# Fitting a minibinder to a copper-binding protein

The target is a copper-binding protein from Burkholderiales, and the sequence used here may represent just one domain of it.

Target sequence: MKWVFAFLLCGVSMGTVQAHNHAHSHGAGHEAAAPAATDEWVDGEVRKLELAAGKVQLKHGPIKHMDMPPMTMVFHVKEPALLNGLQVGDKLKFRVVREGGKFMVTEIQR

The binder is a 74-residue minibinder, which begins as: DEVEERPGSVKLRDREGEEFEFEGELARRFRRVIRAIRRGEDPERELEEFLSDMSPDIAEYFREFFERYRREHQ

This is the structural model for those sequences.
């Protein structure tokens, strides 16, 4: 019982449907709600810019929709123009999704 | 897969080119996992501490990374 992947067979009996009228029935209905517009703005500080590669290294705050603790990561940018005007040391807010196995920055706000 | 330990941080890069750099407590937890593996010890306790605040999807990524690392260092 320590290793409970109960979501495996929970779909067989729908006895808890009242308690899970939204995301509460998690593993049953939500496969990819995240790719689009998460409402979360994440704090970040530019640590490195790789403009030609479309990459930016950000020291970021918690990313709640991914349950990711603060760390420094290299992100790919959805559009190269997102990096225009950025400098190392800049503090910003950004939105990020996991897409195709990569961490994609979709929006940046200064 | 590469792991680079730096003063105050740990950087990793997987074979798909994804890069992570940890500082502070997260870096210390990462090092504990690596140290257990290098000693041939069961790293599960240290691994659970490292993964404690991560979503299942992110946690699975790092578990697979450490499984590969363990195989390379046994």
């Amino acid at each position: 019982m320590k290793w409970v992947f109960a979501f495996l067979l929970c779909g067989v009996s729908m006895g808890t449907v009242q308690a899970h009228n939204h995301a509460h029935s998690h593993g049953a209905g939500h496969e990819a709600a995240a790719p689009a517009a998460t409402d979360e703005w994440v704090d970040g500080e530019v640590r490195k810019l790789e403009l030609a590669a479309g990459k930016v290294q950000l020291k970021h705050g918690p990313i709640k929709h991914m349950d990711m603790p603060p760390m420094t990561m290299v992100f790919h940018v959805k559009e190269p123009a997102l990096l225009n005007g950025l400098q190392v040391g800049d503090k910003l807010k950004f939105r990020v999704v996991r897409e195709g196995g990569k961490f994609m920055v979709t929006e940046i706000q200064r | 897969d590469e792991v680079e330990e730096r003063p105050g941080s740990v950087k990793l890069r997987d074979r798909e080119g994804e890069e992570f750099e940890f500082e502070g407590e997260l870096a210390r937890r990462f090092r504990r996992v690596i140290r257990a593996i290098r000693r041939g010890e069961d790293p599960e306790r240290e691994l659970e501490e490292f993964l404690s605040d991560m979503s299942p999807d992110i946690a699975e990524y790092f578990r697979e990374f450490f499984e590969r690392y363990r195989r390379e260092h046994q």

The site includes a target strand running through M71, T72, M73 and V74, the preceding stretch from M66 to P69, and nearby R98 and F103. In the starting model, the binder's third strand pairs with that target strand through the backbones of binder residues E19 and E21. A binder loop and the third helix cover the neighboring surface.

All structures and effects on binding described here are computed estimates, and none has been tested in an experiment. Each variant mutates the best binder so far, called the reference, and is compared with it.

## 1. E18D + Y61W

The binder's E18, on the third strand, only grazes target H76, G101, K102 and F103. Its Y61, on the third helix, brushes target R98. With E18D + Y61W, interaction with the target is predicted to be about the same, and the starting design remains the reference.

The variant has no reliable modeled placement, so the contacts of the shorter acid and larger ring cannot be read. The tie deserves little weight.

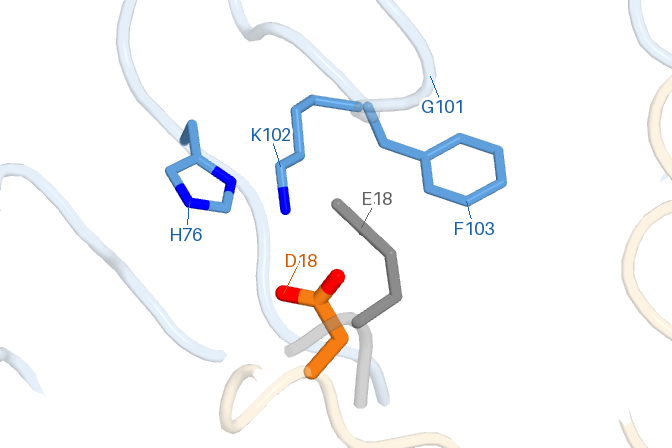
E18D beside target H76, G101, K102 and F103, with the old side chain in gray, the new one in orange and target residues in blue. Throughout, dashed lines are the polar contacts of just the one model drawn; the description keeps to bonds found in a majority of the models.

## 2. S55G

In the binder's loop, S55 hydrogen-bonds to the backbone of target M66 and rests against target D67. Introducing S55G greatly improves the predicted grip on the target, and this variant becomes the reference.

G55 makes a backbone-to-backbone hydrogen bond with target D67. Glycine has no side chain and allows unusual backbone angles, which probably lets the two main chains meet more comfortably.

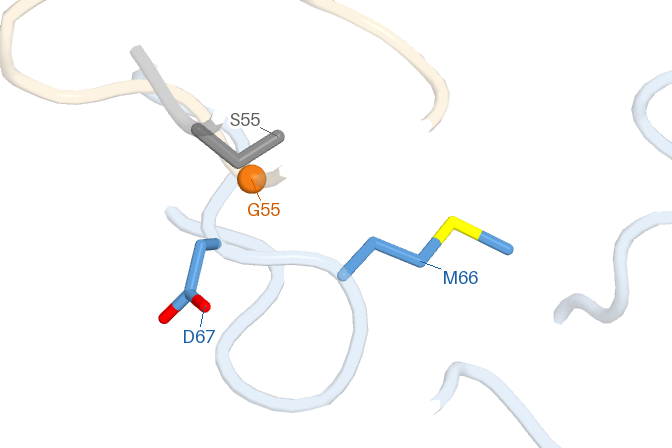
S55G next to target M66 and D67.

## 3. E19M + E64R

The binder's E19 lies against target V74 and shares a backbone hydrogen bond with it, while E64, on the third helix, has no lasting target contact. If the binder undergoes E19M + E64R, its complex is expected to form more readily. Both mutations are carried forward.

M19 keeps the backbone bond and spreads across target Q57, T72, M73 and V74, whereas R64 still makes no steady contact. A flexible, uncharged side chain plausibly suits this strand surface better than an acid. That makes M19 the likelier contributor, although this pair cannot separate the two.

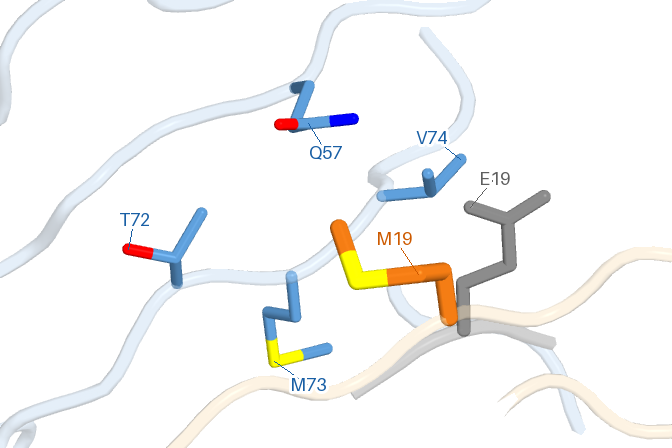
E19M with target Q57, T72, M73 and V74.

## 4. D53N + Y61A

The binder's loop residue D53 skims target D67, and Y61 now has no consistent target contact. Compared with the reference, D53N + Y61A is judged better in predicted binding, so it takes over as the reference.

N53 still only skims target D67, and A61 stays clear of the target. The changes lie elsewhere: binder D57 gains packing on target F103 and binder F62 on target M71, while binder M19 loses its packing on target V74, and binder F20 and F22 lose theirs on target M71. Removing a negative charge near target D67 may ease repulsion, and removing a bulky ring may let the helix settle. Neither mutation can be credited alone.

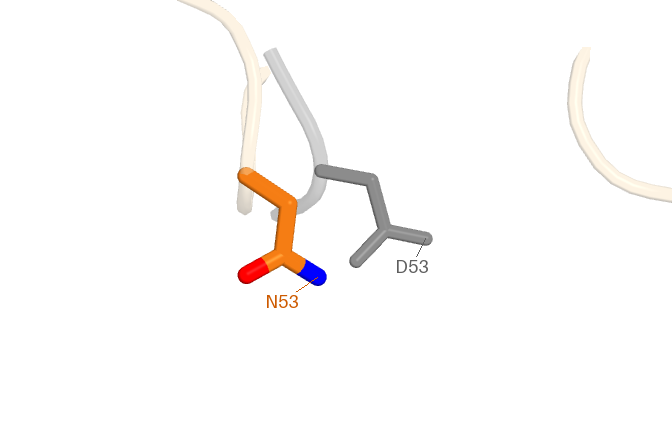
D53N, with no target residue near enough to be drawn.

## 5. M19K + E60W

The binder's M19 packs against target Q57, T72 and M73 and pairs its backbone with target V74. E60, on the third helix, has only glancing contact with target R98. In the M19K + E60W variant, interaction is predicted to be disfavored, and the reference stays.

K19 makes only faint contact with the target strand, and W60 merely brushes target R98. Binder F20 regains target M71, apparently without making up the loss. Lysine is long and flexible like methionine, but its charged tip prefers water, which may explain the lost packing.

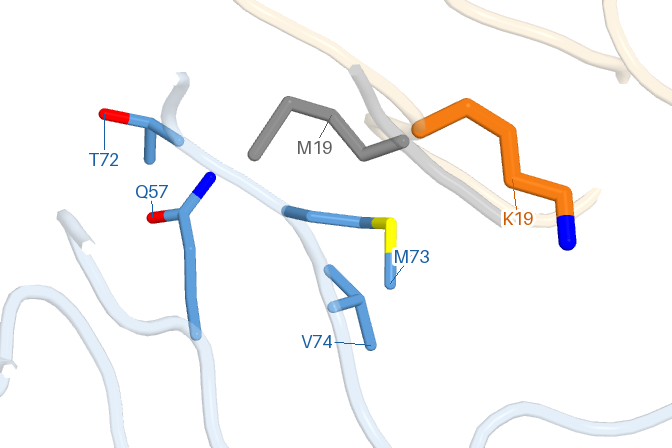
M19K with target Q57, T72, M73 and V74.

## 6. I58Y

On the binder's third helix, I58 nestles against target M68 and F103. Grafting I58Y onto the reference severely loosens its predicted grip, and the mutation is dropped.

The model no longer places the binder with confidence, so there are no new contacts to trust. A reasonable inference is that tyrosine's large, rigid ring and polar hydroxyl fit poorly in a nonpolar space that accommodates isoleucine.

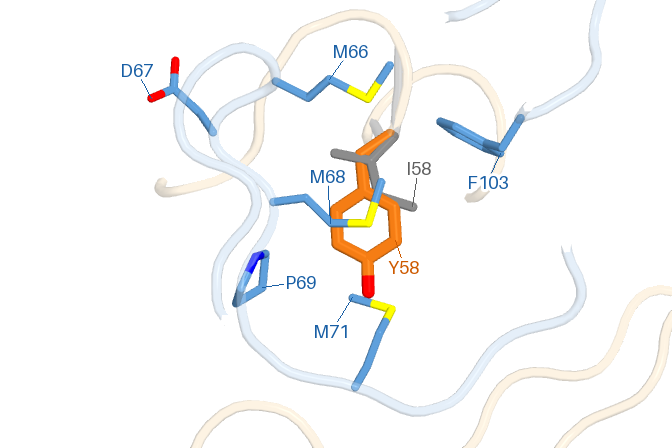
I58Y, laid onto the reference pose, among target M66, D67, M68, P69, M71 and F103.

## 7. E21Q + D57E

The binder's E21 forms a backbone hydrogen bond with target T72, and its D57 leans on target R98 and F103. With E21Q + D57E, the complex is expected to form about as readily as before. The reference is kept.

Both new residues reproduce the old contacts. This makes chemical sense: the bond at position 21 uses main-chain atoms, and position 57 keeps its charge while growing by just one carbon.

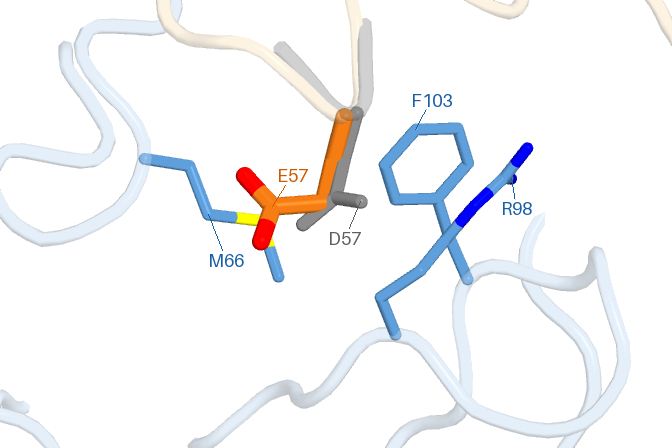
D57E beside target M66, R98 and F103.

## 8. E60R + A61E

These neighbors sit on the binder's third helix, where E60 grazes target R98 and A61 has no stable contact. Set against the reference, E60R + A61E is judged roughly equivalent in predicted binding and is not adopted.

E61 forms a salt bridge with target R98, but R60 brings a positive charge close to that same arginine. Binder F20 and I58 also gain packing on target M71, while binder M19 loses it on target T72 and M73. The gains and losses may cancel, or charges here may simply matter little.

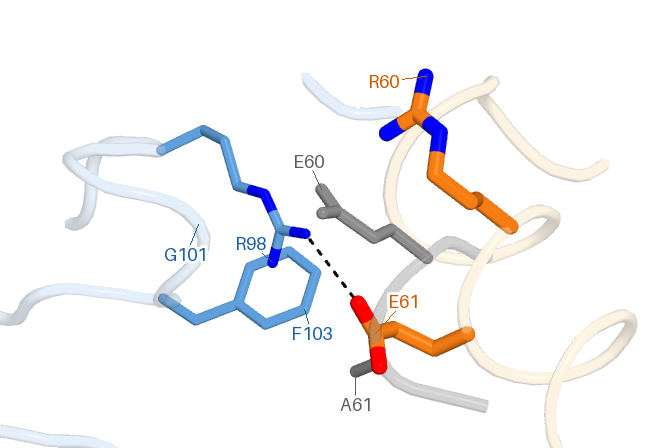
A61E and E60R near target R98, G101 and F103.

## 9. F20H + N53F

The binder's strand residue F20 rests on target M73, and N53 lies at the fringe of target D67. Under F20H + N53F, interaction is predicted to be strongly disfavored, and both mutations are discarded.

No dependable pose emerges. Histidine puts a more polar ring against a methionine, and phenylalanine puts a bulky, nonpolar group near an aspartate. Either could be costly, and the pair does not reveal which.

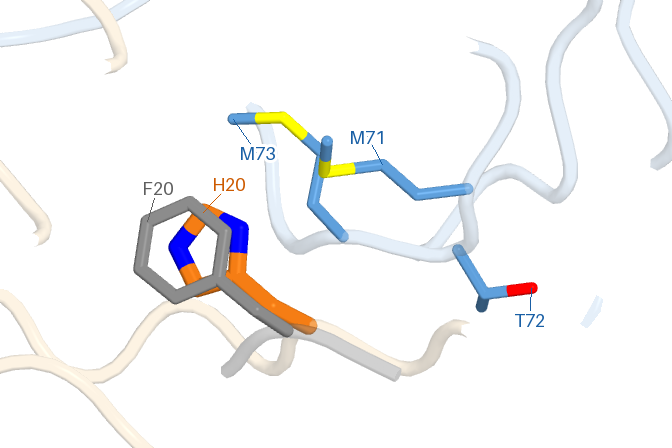
F20H, superimposed on the reference pose, with target M71, T72 and M73.

## 10. M19L

This variant changes only the binder's M19, which covers target Q57, T72 and M73 and bonds to the backbone of target V74. Introducing M19L loosens the modeled grip, so methionine stays.

L19 preserves the backbone bond but loses the side-chain packing. Since leucine is also hydrophobic, shape seems to matter: its shorter, branched chain probably cannot lie across the strand as methionine does.

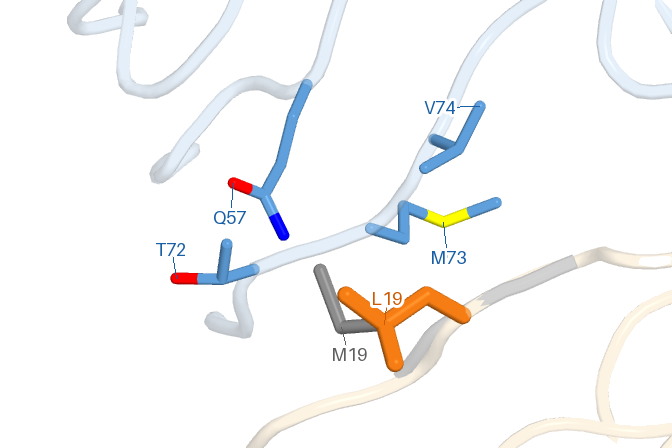
M19L with target Q57, T72, M73 and V74.

## 11. F20L + G55N

The binder's F20 touches target M73, and in the current reference G55 makes backbone hydrogen bonds with both target M66 and D67. If the binder undergoes F20L + G55N, its complex is expected to form much less readily. The reference is unchanged.

The pose shifts. L20 now meets target M71, while N55 hydrogen-bonds to the backbones of target M66 and D67 and packs on target M68. Binder M19 loses its packing. Binder E18 gains a salt bridge with target K55 and contact with target V74, but also approaches the like-charged target E50. Either mutation could drive this rearrangement, whose new contacts appear to be a poor trade.

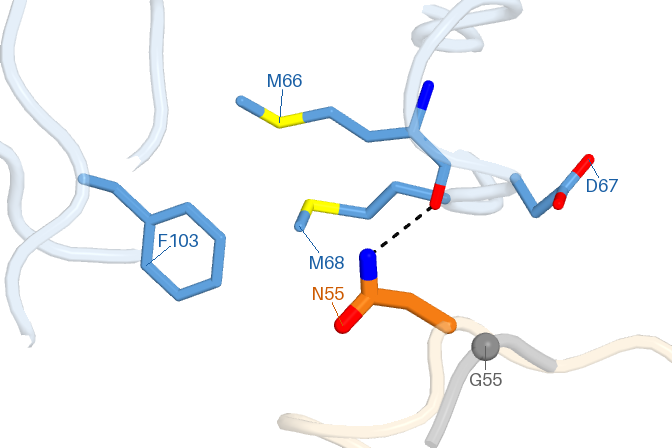
G55N with target M66, D67, M68 and F103, the earlier binder overlaid on the new pose.

## 12. I58V + E60L

The binder's I58 contacts target M68 and F103, while E60 just reaches target R98. Compared with the reference, I58V + E60L is judged worse in predicted binding and is set aside.

V58 retains target M68 but loses F103, and binder D57 loses that ring too. L60 makes no steady contact. Valine is one carbon smaller than isoleucine and may underfill the space that tyrosine seems to crowd, though E60L could share responsibility.

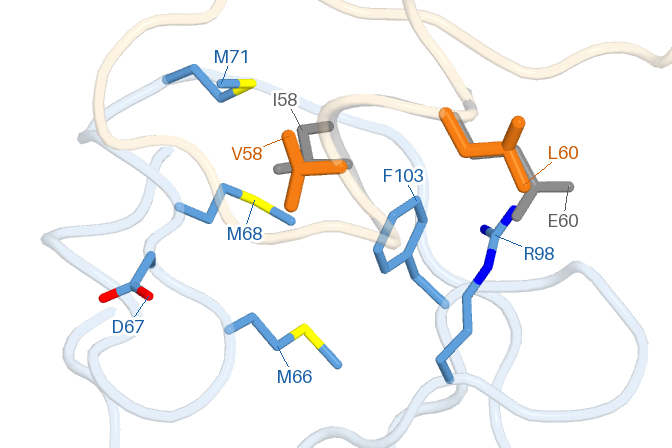
I58V and E60L with target M66, D67, M68, M71, R98 and F103.

## 13. E60D

Here the binder's E60, with its marginal contact to target R98, is shortened by one carbon. With E60D, interaction is predicted to be essentially unaffected, and glutamate is retained.

D60 does form a salt bridge with target R98. Such a pair may bring little net benefit, because both charges give up favorable interactions with water to make it.

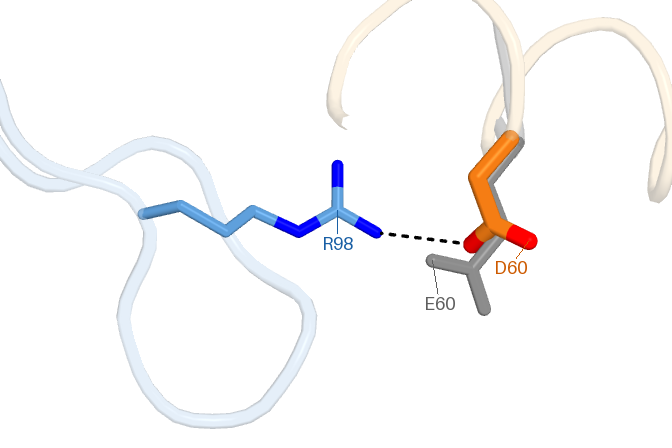
E60D beside target R98.

## 14. E16D + M19T

The binder's loop residue E16 brushes target K55, and M19 holds its packing and backbone bond along the target strand. Grafting E16D + M19T onto the reference weakens its predicted grip, and neither mutation is kept.

D16 remains just as peripheral. T19 hydrogen-bonds to target Q57 but lacks methionine's packing and the backbone bond to target V74. Short, branched threonine is the likelier cause, consistent with the leucine result.

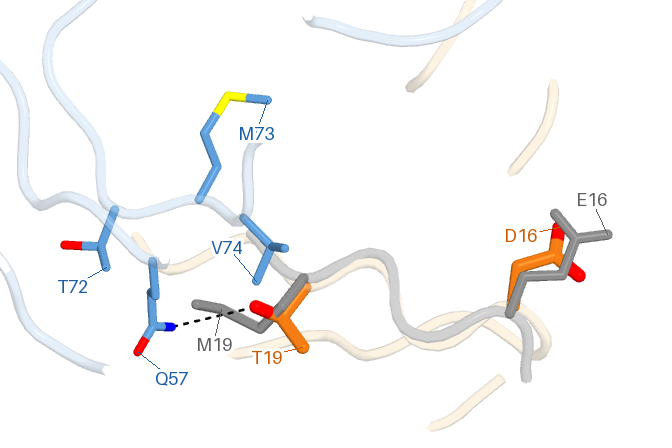
M19T and E16D, shown with target Q57, T72, M73 and V74.

## 15. G55H

The binder's G55, whose backbone bonds to target M66 and D67, is now changed alone. With G55H, the complex is expected to form far less readily, so glycine stays.

H55 packs on target M66, M68 and F103, but the loop's backbone bonds disappear and the pose shifts. Three more binder–target pairs are lost: the M19–V74 backbone bond, and the D57–F103 and I58–M68 packing. Binder E23 gains a salt bridge with target K59, and binder I58 meets target M73. The ring probably wedges the loop away from its close fit. Serine and asparagine here also belong to designs with poorer predictions than their glycine counterparts.

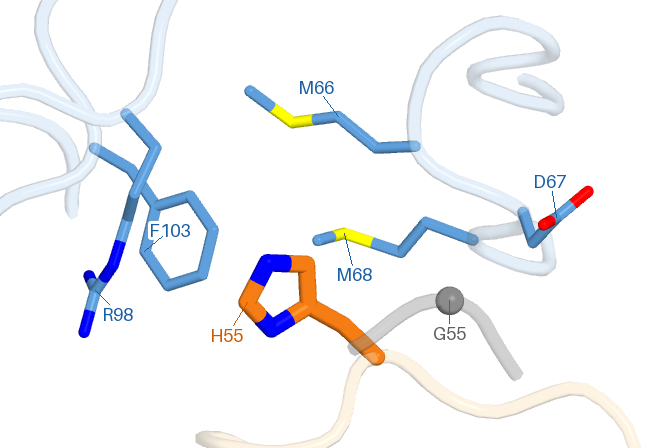
G55H among target M66, D67, M68, R98 and F103.

## 16. F20T + F62P

The binder's F20 sits against target M73, and F62, on the third helix, against target M71. Measured against the reference in the model, F20T + F62P is judged worse in predicted binding and is not carried forward.

T20 only grazes the target strand, and P62 has no lasting contact. The pose shifts and binder M19 loses its packing, while binder E18 and E23 form salt bridges with target K55 and K59, respectively, and E18 meets target V74. Losing two aromatic rings likely leaves the target's methionines poorly covered, and proline may also distort the helix.

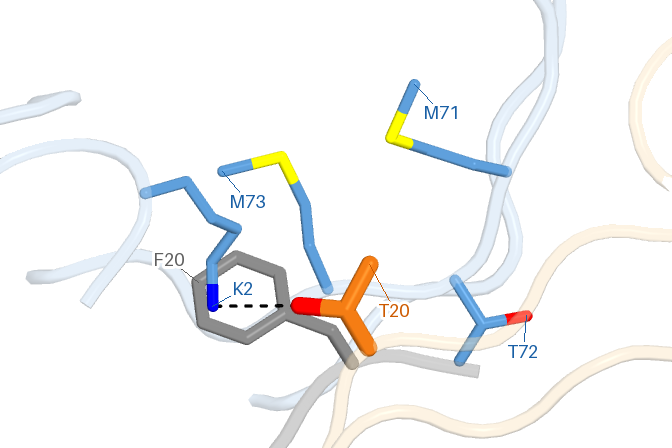
F20T with target K2, M71, T72 and M73.

## What the target wants from a binder

The best design is variant 4, which carries E19M + D53N + S55G + Y61A + E64R. It is predicted to bind far better than the starting design, with a confidently modeled interface.

Final sequence: DEVEERPGSVKLRDREGEMFEFEGELARRFRRVIRAIRRGEDPERELEEFLSNMGPDIAEAFRRFFERYRREHQ

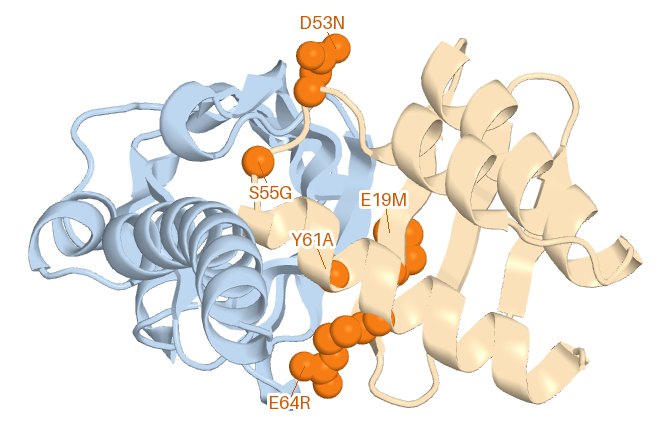
The final complex, with the target in pale blue, the binder in pale orange and side chains that differ from the start as orange spheres.

The predictions favor a binder held by main-chain hydrogen bonds in two places. Binder positions 19 and 21 pair with target V74 and T72, and binder position 55 meets target M66 and D67. Glycine is the clear preference at 55, beside the binder's M54, which rests on target P69.

Around these bonds, the models favor well-fitted nonpolar side chains. Binder position 19 does best with long, unbranched, uncharged methionine. Position 58 suits mid-sized isoleucine against target M68 and F103. Phenylalanines at binder positions 20 and 62 cover target M73 and M71 and look worth keeping, although neither is mutated alone. Binder position 57 appears to accept either acid against target R98 and F103, and position 21 either glutamate or glutamine.

The predictions argue against a side chain at binder position 55, charged or branched residues at 19, a large ring or probably a smaller residue at 58, and loss of the two phenylalanines. Added salt bridges to target R98 bring no clear computed gain, and those that arise in shifted poses do not appear to make up for lost packing.